Side-chain swaps in a minibinder for a monooxygenase domain protein

The target is an antibiotic biosynthesis monooxygenase domain protein from Anoxybacillus.

Target sequence: MLLKRIKCGVFPEQKRRFSFAQEQWQELKAISGFLQQIGGWNVNDANEAYIFSFWENQSAYEAFMKRDHDGIMAKNNQRGTYHRLAVDLYMKASPNDDTFSIMEMLGKSNALHVWERCEPLSGSWSAKEFISFQHLHDHRRLLIVPAMPLTDSDGTTVAIEESWTTFRFMEGEET

Starting binder sequence: MTITELLQALAKAESEEELDAARQQYKEEMEAENGGGLSIEVEIPSAYVKEILTEEKQDAFTDFIDNWGGN

The predicted pose of the binder on its target:
């Protein structure tokens, strides 16, 4: 499972345009290897948007970027809404979690709690439900906890915008 | 090449070839530092962009950023 994490610093006066454009990604439903896209606003920075795009593997993501991405971006009219862009690619590091269960859990969440770390996980993390991702380029790990913040962490809480959510019909569509 | 140096090169460019060369050089240098585009980070100096670029060049610049990694 590949994760594309996007952070955008959005102009305050452009938040509605940004949000509307982010609602127009339904074409992802038909793209081979797409799983889910979710996102929302950082609770501690109301102008910072987070987007999490989940793919079956890196090859599916790369095919999407080559064939489909630019056409969808052009139609969504998101141009000029943000002044900062950060994109990072991760691979799922937790082999014990079922893909279907992960996508269902994330699709039901009203908030995501996320941490980026370069260090090995401490014992306090072993007792917590989280999804772990390894950065494709460096030693960074991204930890995602749906439902509850970790009180002993400097992580980020993302308030999910339900209208930004796109599923590949995870609830039995793969017929 | 920094984002400021890119914007100065775009402002001076007199052809599509010069615009493309500047954007491609910036992209290649940033990707070489960040694992072939597996990590992208850009801070746009928006006031400076509006000051030195024409509207047409501003639109082309934001399209370049969007297509590089937006979603």
């Amino acid at each position: 499972m590949l994760l594309k994490r996007i952070k955008c610093g959005v102009f305050p006066e452009q938040k509605r345009r940004f949000s509307f454009a982010q609602e127009q990604w339904q074409e992802l439903k038909a793209i081979s290897g797409f799983l889910q896209q979710i996102g929302g606003w950082n609770v501690n920075d109301a102008n910072e948007a987070y987007i999490f795009s989940f793919w079956e593997n890196q090859s599916a993501y790369e095919a999407f970027m080559k064939r489909d991405h630019d056409g969808i971006m052009a139609k969504n009219n998101q141009r000029g809404t943000y002044h900062r862009l950060a994109v990072d690619l991760y691979m799922k590091a937790s082999p014990n979690d079922d893909t279907f269960s992960i996508m269902e859990m994330l699709g039901k969440s009203n908030a995501l709690h996320v941490w980026e770390r370069c260090e090995p996980l401490s014992g306090s993390w072993s007792a917590k439900e989280f999804i772990s991702f390894q950065h494709l380029h460096d030693h960074r790990r991204l930890l995602i906890v749906p439902a509850m913040p970790l009180t002993d962490s400097d992580g980020t809480t993302v308030a999910i915008e339900e209208s930004w959510t796109t599923f590949r019909f995870m609830e039995g569509e793969e017929t | 090449m920094t984002i400021t140096e890119l914007l100065q090169a775009l402002a001076k460019a007199e052809s599509e070839e010069e615009l493309d060369a500047a954007r491609q050089q910036y992209k290649e240098e940033m990707e070489a530092e960040n694992g072939g585009g597996l990590s992208i980070e850009v801070e746009i100096p928006s006031a400076y962009v509006k000051e030195i670029l024409t509207e047409e060049k501003q639109d082309a610049f934001t399209d370049f950023i969007d297509n590089w990694g937006g979603n």

All structures and binding effects described here come from computer prediction, not from experiment.

Q: Binder Leu38, in a loop, forms a backbone hydrogen bond with target Leu89 and rests against Leu136 and His137, while helical Ile65 meets target Tyr82. How does p.Leu38Val+p.Ile65Phe compare with the starting baseline?

A: Predicted binding is much weaker. Val38 keeps its predecessor's contacts, but Phe65 only grazes target Tyr82, and binder Asp66 stops packing against that ring. Phenylalanine may fit poorly here.

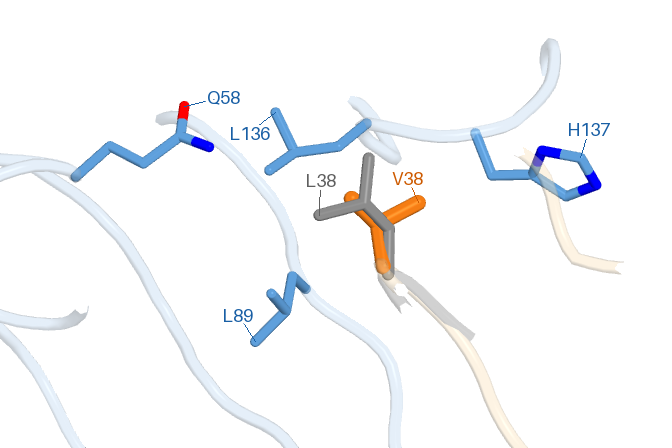
Binder swap p.Leu38Val near target Leu89, Leu136 and His137, with the old side chain gray, the new one orange and target residues blue. Dashes in these pictures mark polar contacts in a single prediction; a bond that most other predictions lack is treated as absent in the text.

Q: Binder Lys12 has no lasting target contact, and helical Gly69 skims target Lys4, Ile6, Leu85 and Val87. What does p.Lys12Ala+p.Gly69Leu do?

A: This mutant is predicted to bind more tightly and becomes the baseline. Ala12 remains off the interface, whereas Leu69 settles against target Leu85 and Val87. Covering that hydrophobic patch is the likely benefit, though the swaps are not tested separately.

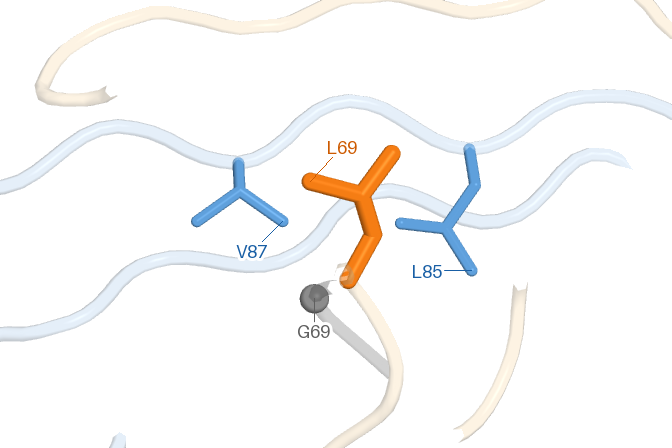
Binder swap p.Gly69Leu beside target Leu85 and Val87.

Q: In two binder helices, Ser46 brushes target Phe11 and His83, and Thr62 leans on target Arg79. What comes of p.Ser46Val+p.Thr62Trp?

A: Predicted binding is essentially unchanged, so the baseline stays. Val46 packs against target Phe11 and His83, and Trp62 extends its reach to Gly80 and Tyr82. The extra contact brings no evident net gain.

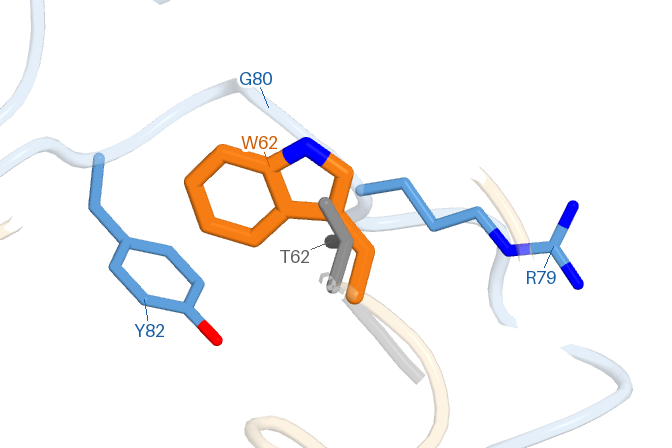
Binder swap p.Thr62Trp with target Arg79, Gly80 and Tyr82.

Q: Val42, in the binder's strand, pairs its backbone with target Leu85, and helical Asn67 lies against target Asp70. How does p.Val42Gln+p.Asn67His fare?

A: It is strongly disfavored by the calculation. No reliable bound arrangement emerges, so contacts cannot explain the result. Valine generally suits strands better than glutamine does, but either swap could be responsible.

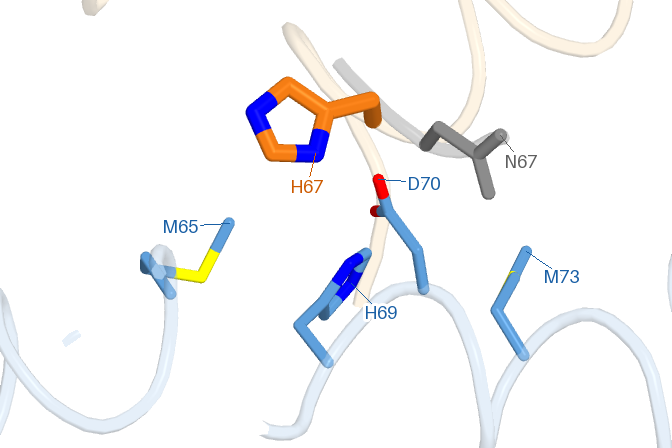
Binder swap p.Asn67His near target Met65, His69, Asp70 and Met73.

Q: The binder's strand residue Ile44 bonds to the backbone of target His83 and packs against it and Tyr82, which binder Ile65 also touches. What happens with p.Ile44Val+p.Ile65Val?

A: The pair is predicted to diminish binding sharply. Val44 retains only the backbone bond, and neither valine packs against target Tyr82. Each swap removes just one carbon, suggesting that this ring needs closely fitted neighbors.

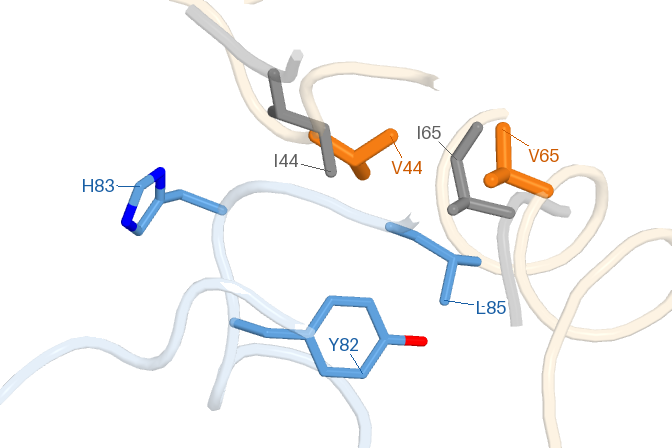
Binder swaps p.Ile44Val+p.Ile65Val around target Tyr82, His83 and Leu85.

Q: Binder Asn67 touches target Asp70, and the next helical residue, Trp68, has only glancing contact with target Met65. What about p.Asn67His+p.Trp68Asp?

A: The mutant is far inferior by the score. His67 still meets target Asp70, but Asp68 finds no stable partner. Binder Leu69 loses target Val87, and the tail loses its hydrogen bond to target Gln37. The swaps may unsettle the end of the helix.

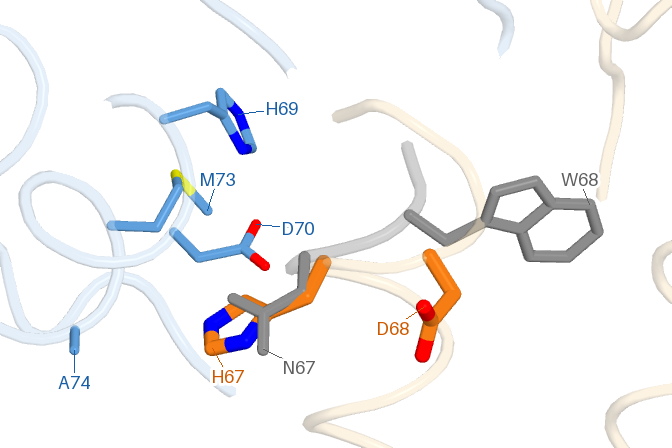
Binder swaps p.Asn67His+p.Trp68Asp near target His69, Asp70, Met73 and Ala74.

Q: Binder Leu38 now packs against target Leu89, Leu136 and His137, and strand residue Glu41 against target Ala86. Does p.Leu38Tyr+p.Glu41Trp change anything?

A: The calculation rates it about level with the baseline, which is kept. Tyr38 preserves the contacts and adds a hydrogen bond to target Gln58, while Trp41 still touches only Ala86. Both sites seem to have room for rings without needing them.

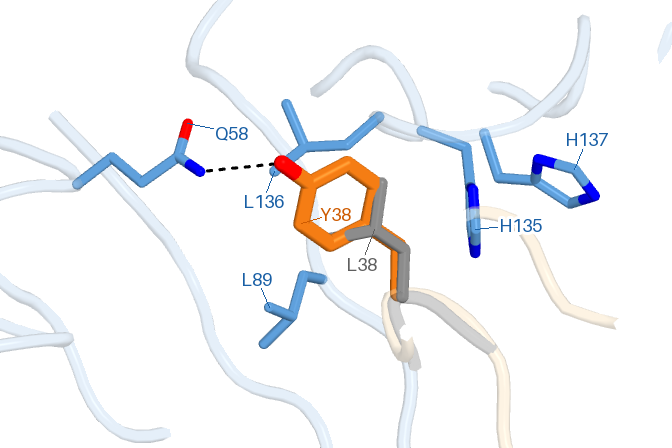
Binder swap p.Leu38Tyr among target Gln58, Leu89, Leu136 and His137.

Q: Binder Leu69 covers target Leu85 and Val87. The terminal Asn71 nestles against target Ile6 and Trp25 and hydrogen-bonds to Gln22 and Gln37. What follows from p.Leu69Met+p.Asn71Leu?

A: This mutant is predicted to bind more weakly. Met69 keeps both partners. Leu71 still touches target Ile6 and gains a backbone bond to His69, but loses Trp25 and both glutamines. Those missing polar links are a plausible cost.

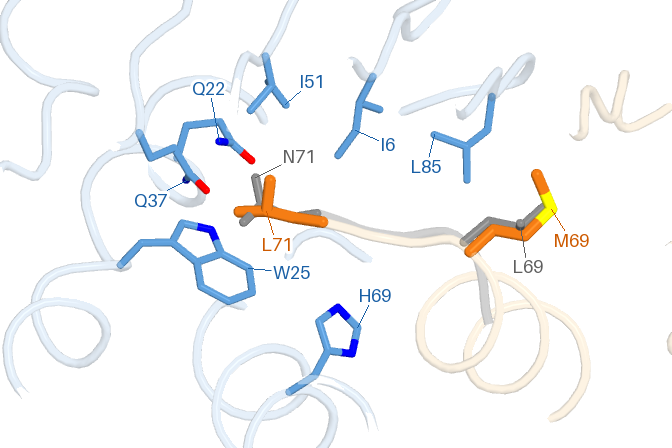
Binder swaps p.Leu69Met+p.Asn71Leu with target Ile6, Gln22, Trp25, Gln37 and Leu85.

Q: The binder's strand residue Glu43 hydrogen-bonds to target His83 and lies along Arg84, while binder Thr62 touches target Arg79. How does p.Glu43Val+p.Thr62His perform?

A: Predicted binding is stronger, and both swaps join the baseline. Val43 gives up the hydrogen bond but stays against target Arg84, and His62 contacts both Arg79 and Gly80. Valine's preference for strands may help, as may the histidine's fit, but their shares are unknown.

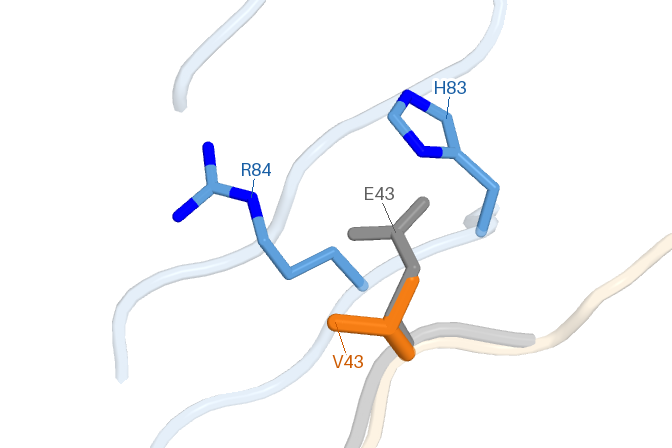
Binder swap p.Glu43Val beside target His83 and Arg84.

Q: Binder Leu38 packs against target Leu89, Leu136 and His137, and binder Asn71 contacts target Ile6, Gln22, Trp25 and Gln37. What is the effect of p.Leu38Ala+p.Asn71Gly?

A: Predicted binding hardly moves, and the baseline stands. Both positions lose their packing, yet Ala38 bonds through its backbone to target Leu89 and His135, and Gly71 does likewise to Gln22 and Gln37. Backbone bonds apparently can compensate for the missing side chains.

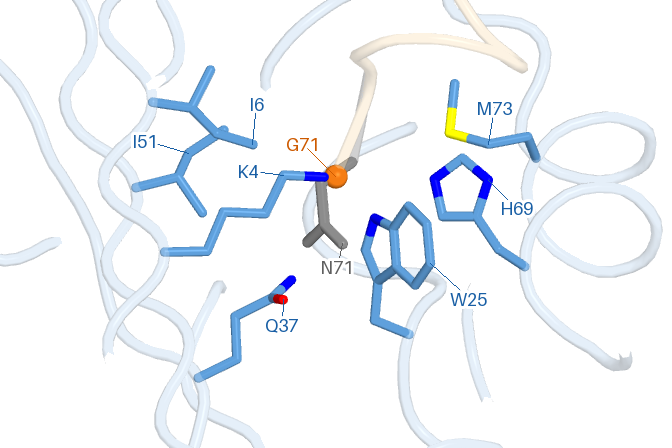
Binder swap p.Asn71Gly near target Lys4, Ile6, Trp25 and Gln37.

Q: Binder Asn34, in a loop, scarcely reaches target His137. Helical Asp66 rests on target Met73 and hydrogen-bonds to Tyr82. Where does p.Asn34Tyr+p.Asp66Glu land?

A: It is predicted to bind far more weakly. Tyr34 makes no consistent contact. Glu66 forms a salt bridge with target Arg79 but drops the bond to Tyr82, and binder Ile65 loses that ring too. The longer acid probably disrupts the arrangement around the tyrosine.

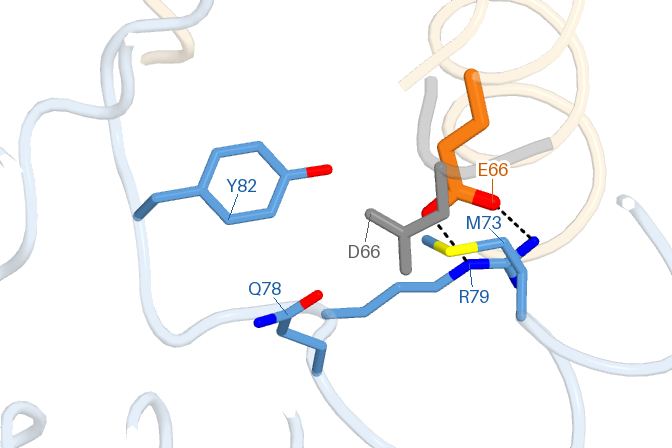
Binder swap p.Asp66Glu with target Met73, Arg79 and Tyr82.

Q: The binder's loop residue Gly35 grazes target His137, and helical Asp63 forms a salt bridge with target Arg79. What does p.Gly35Leu+p.Asp63Leu bring?

A: The mutant is inferior by the score. Leu35 packs against target His137, and Leu63 against Ala74 and Arg79, but the salt bridge is gone. Nonpolar contact may be a poor substitute for that charge pairing, and losing glycine could also strain the loop.

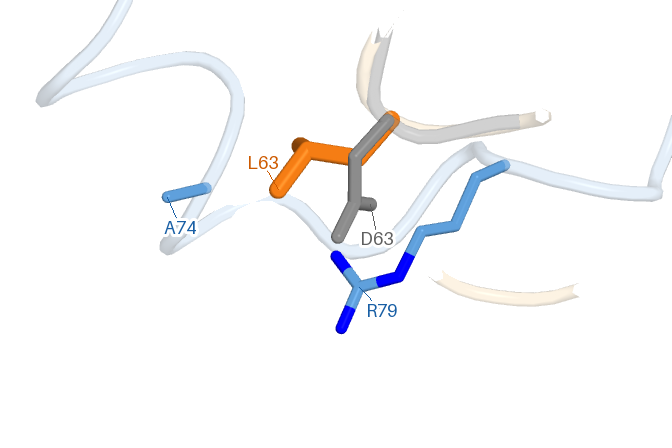
Binder swap p.Asp63Leu beside target Ala74 and Arg79.

Q: Binder Leu38 holds target Leu89 by backbone and side chain, and binder Val43 lies against target Arg84. How does p.Leu38Lys+p.Val43Asp turn out?

A: These swaps are predicted to diminish binding. Lys38 loses the backbone bond and packing, and Asp43 makes only faint contact with target His83 and Arg84, despite the arginine's opposite charge. Aspartate is a poor strand former and may loosen the pairing.

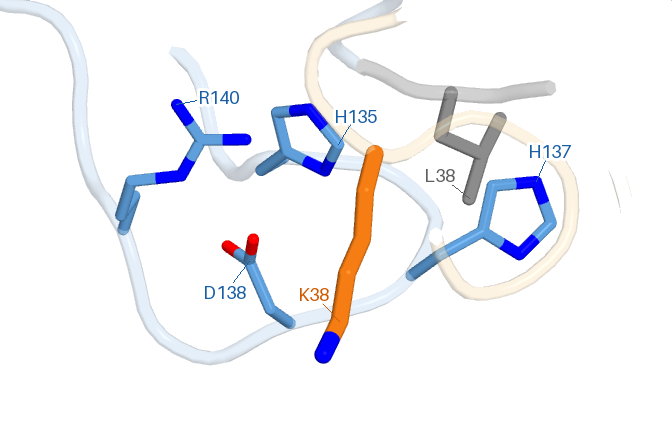
Binder swap p.Leu38Lys near target His135, His137, Asp138 and Arg140, with the old binder overlaid on the new pose.

Q: The binder's strand residue Ile40 pairs with the backbone of target Val87, and binder Asn71 sits by target Ile6, Gln22, Trp25 and Gln37. What results from p.Ile40Leu+p.Asn71Tyr?

A: Predicted binding is weaker. Tyr71 reaches into a pocket that includes target Cys8, Phe18, Ile51 and Met73, and hydrogen-bonds to Gln22 and Gln78. However, the bond to Gln37 disappears, and binder positions 38 and 40 lose their backbone pairing. These losses seem to outweigh the filled pocket.

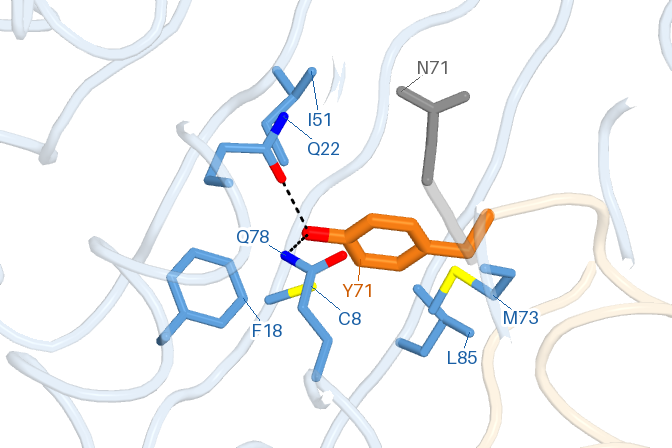
Binder swap p.Asn71Tyr among target Cys8, Phe18, Gln22, Ile51, Met73 and Gln78.

Q: Binder Ile40 bonds to the backbone of target Val87, and helical Asp59 packs against target Arg79 and forms a salt bridge with it. What is expected of p.Ile40Phe+p.Asp59Asn?

A: The calculation disfavors it. Phe40 maintains the backbone bond, and Asn59 still touches target Arg79, though without a salt bridge. Losing the charge is a likely cause, but an effect of the phenylalanine cannot be excluded.

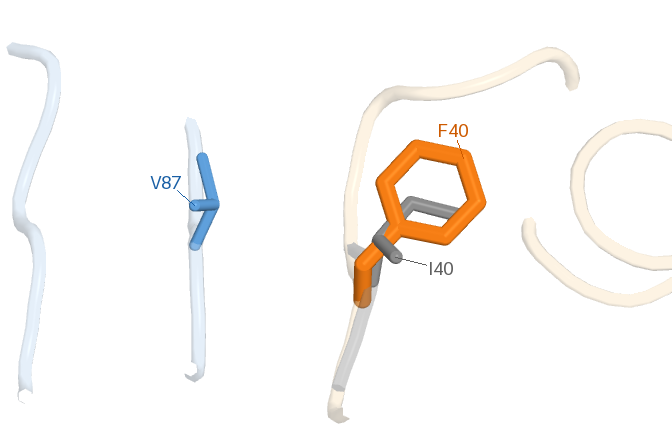
Binder swap p.Ile40Phe next to target Val87.

Q: Binder Leu38 and Val42 make backbone bonds to target Leu89 and Leu85, respectively. How does p.Leu38Ile+p.Val42Arg compare?

A: Predicted binding is much weaker. Arg42 keeps its bond, but Ile38 loses its own and only brushes the target. Isoleucine branches next to the backbone, which may be awkward in this loop, and arginine may fit the strand less well than valine.

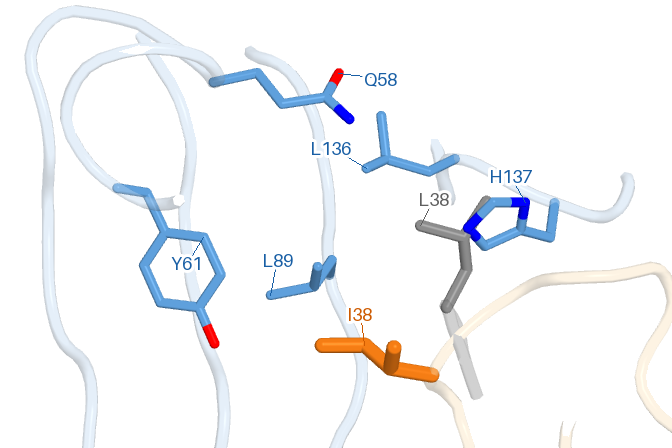
Binder swap p.Leu38Ile near target Gln58, Tyr61, Leu89, Leu136 and His137.

The best design overall carries p.Lys12Ala+p.Glu43Val+p.Thr62His+p.Gly69Leu. It is predicted to bind much more tightly than the starting binder, with a confidently modelled interface.

Final binder sequence: MTITELLQALAAAESEEELDAARQQYKEEMEAENGGGLSIEVVIPSAYVKEILTEEKQDAFHDFIDNWLGN

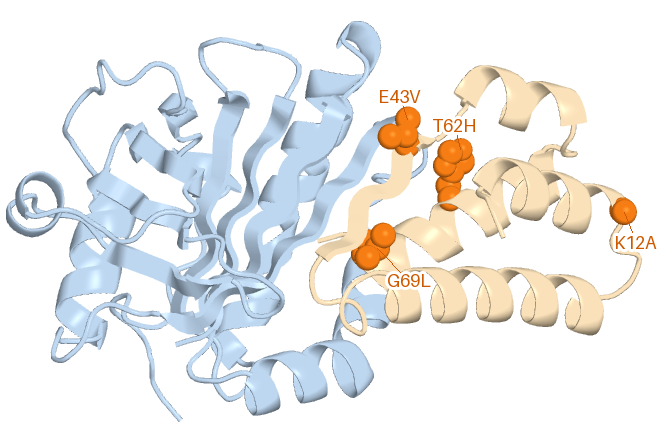
The whole final complex, with the target pale blue, the binder pale orange and side chains that differ from the start as orange spheres.

The predictions favor a binder that pairs backbone to backbone with the target's strand, joining binder positions 38, 40, 42 and 44 to target Leu89, Val87, Leu85 and His83. Strand-forming side chains suit this stretch: Ile40, Val42, Val43 and Ile44. Binder Ser39 adds hydrogen bonds to target Asp88 and Arg140. Position 38 accepts leucine, tyrosine or alanine, whereas mutants with valine, isoleucine or lysine there score lower, always alongside another swap.

Elsewhere, the models favor isoleucines at binder positions 44 and 65 against target Tyr82, with the short Asp66 bonded to it. Target Arg79 is best served by acids at binder positions 59 and 63, with His62 alongside. Binder position 69 suits a leucine over target Leu85 and Val87, and position 71 a small residue, asparagine or glycine, that links to target Gln22 and Gln37.

The calculations argue against disturbing the fit around target Tyr82, removing the charges facing Arg79, replacing the binder's Asn67 and Trp68 together, or accepting extra bulk at the expense of backbone pairing.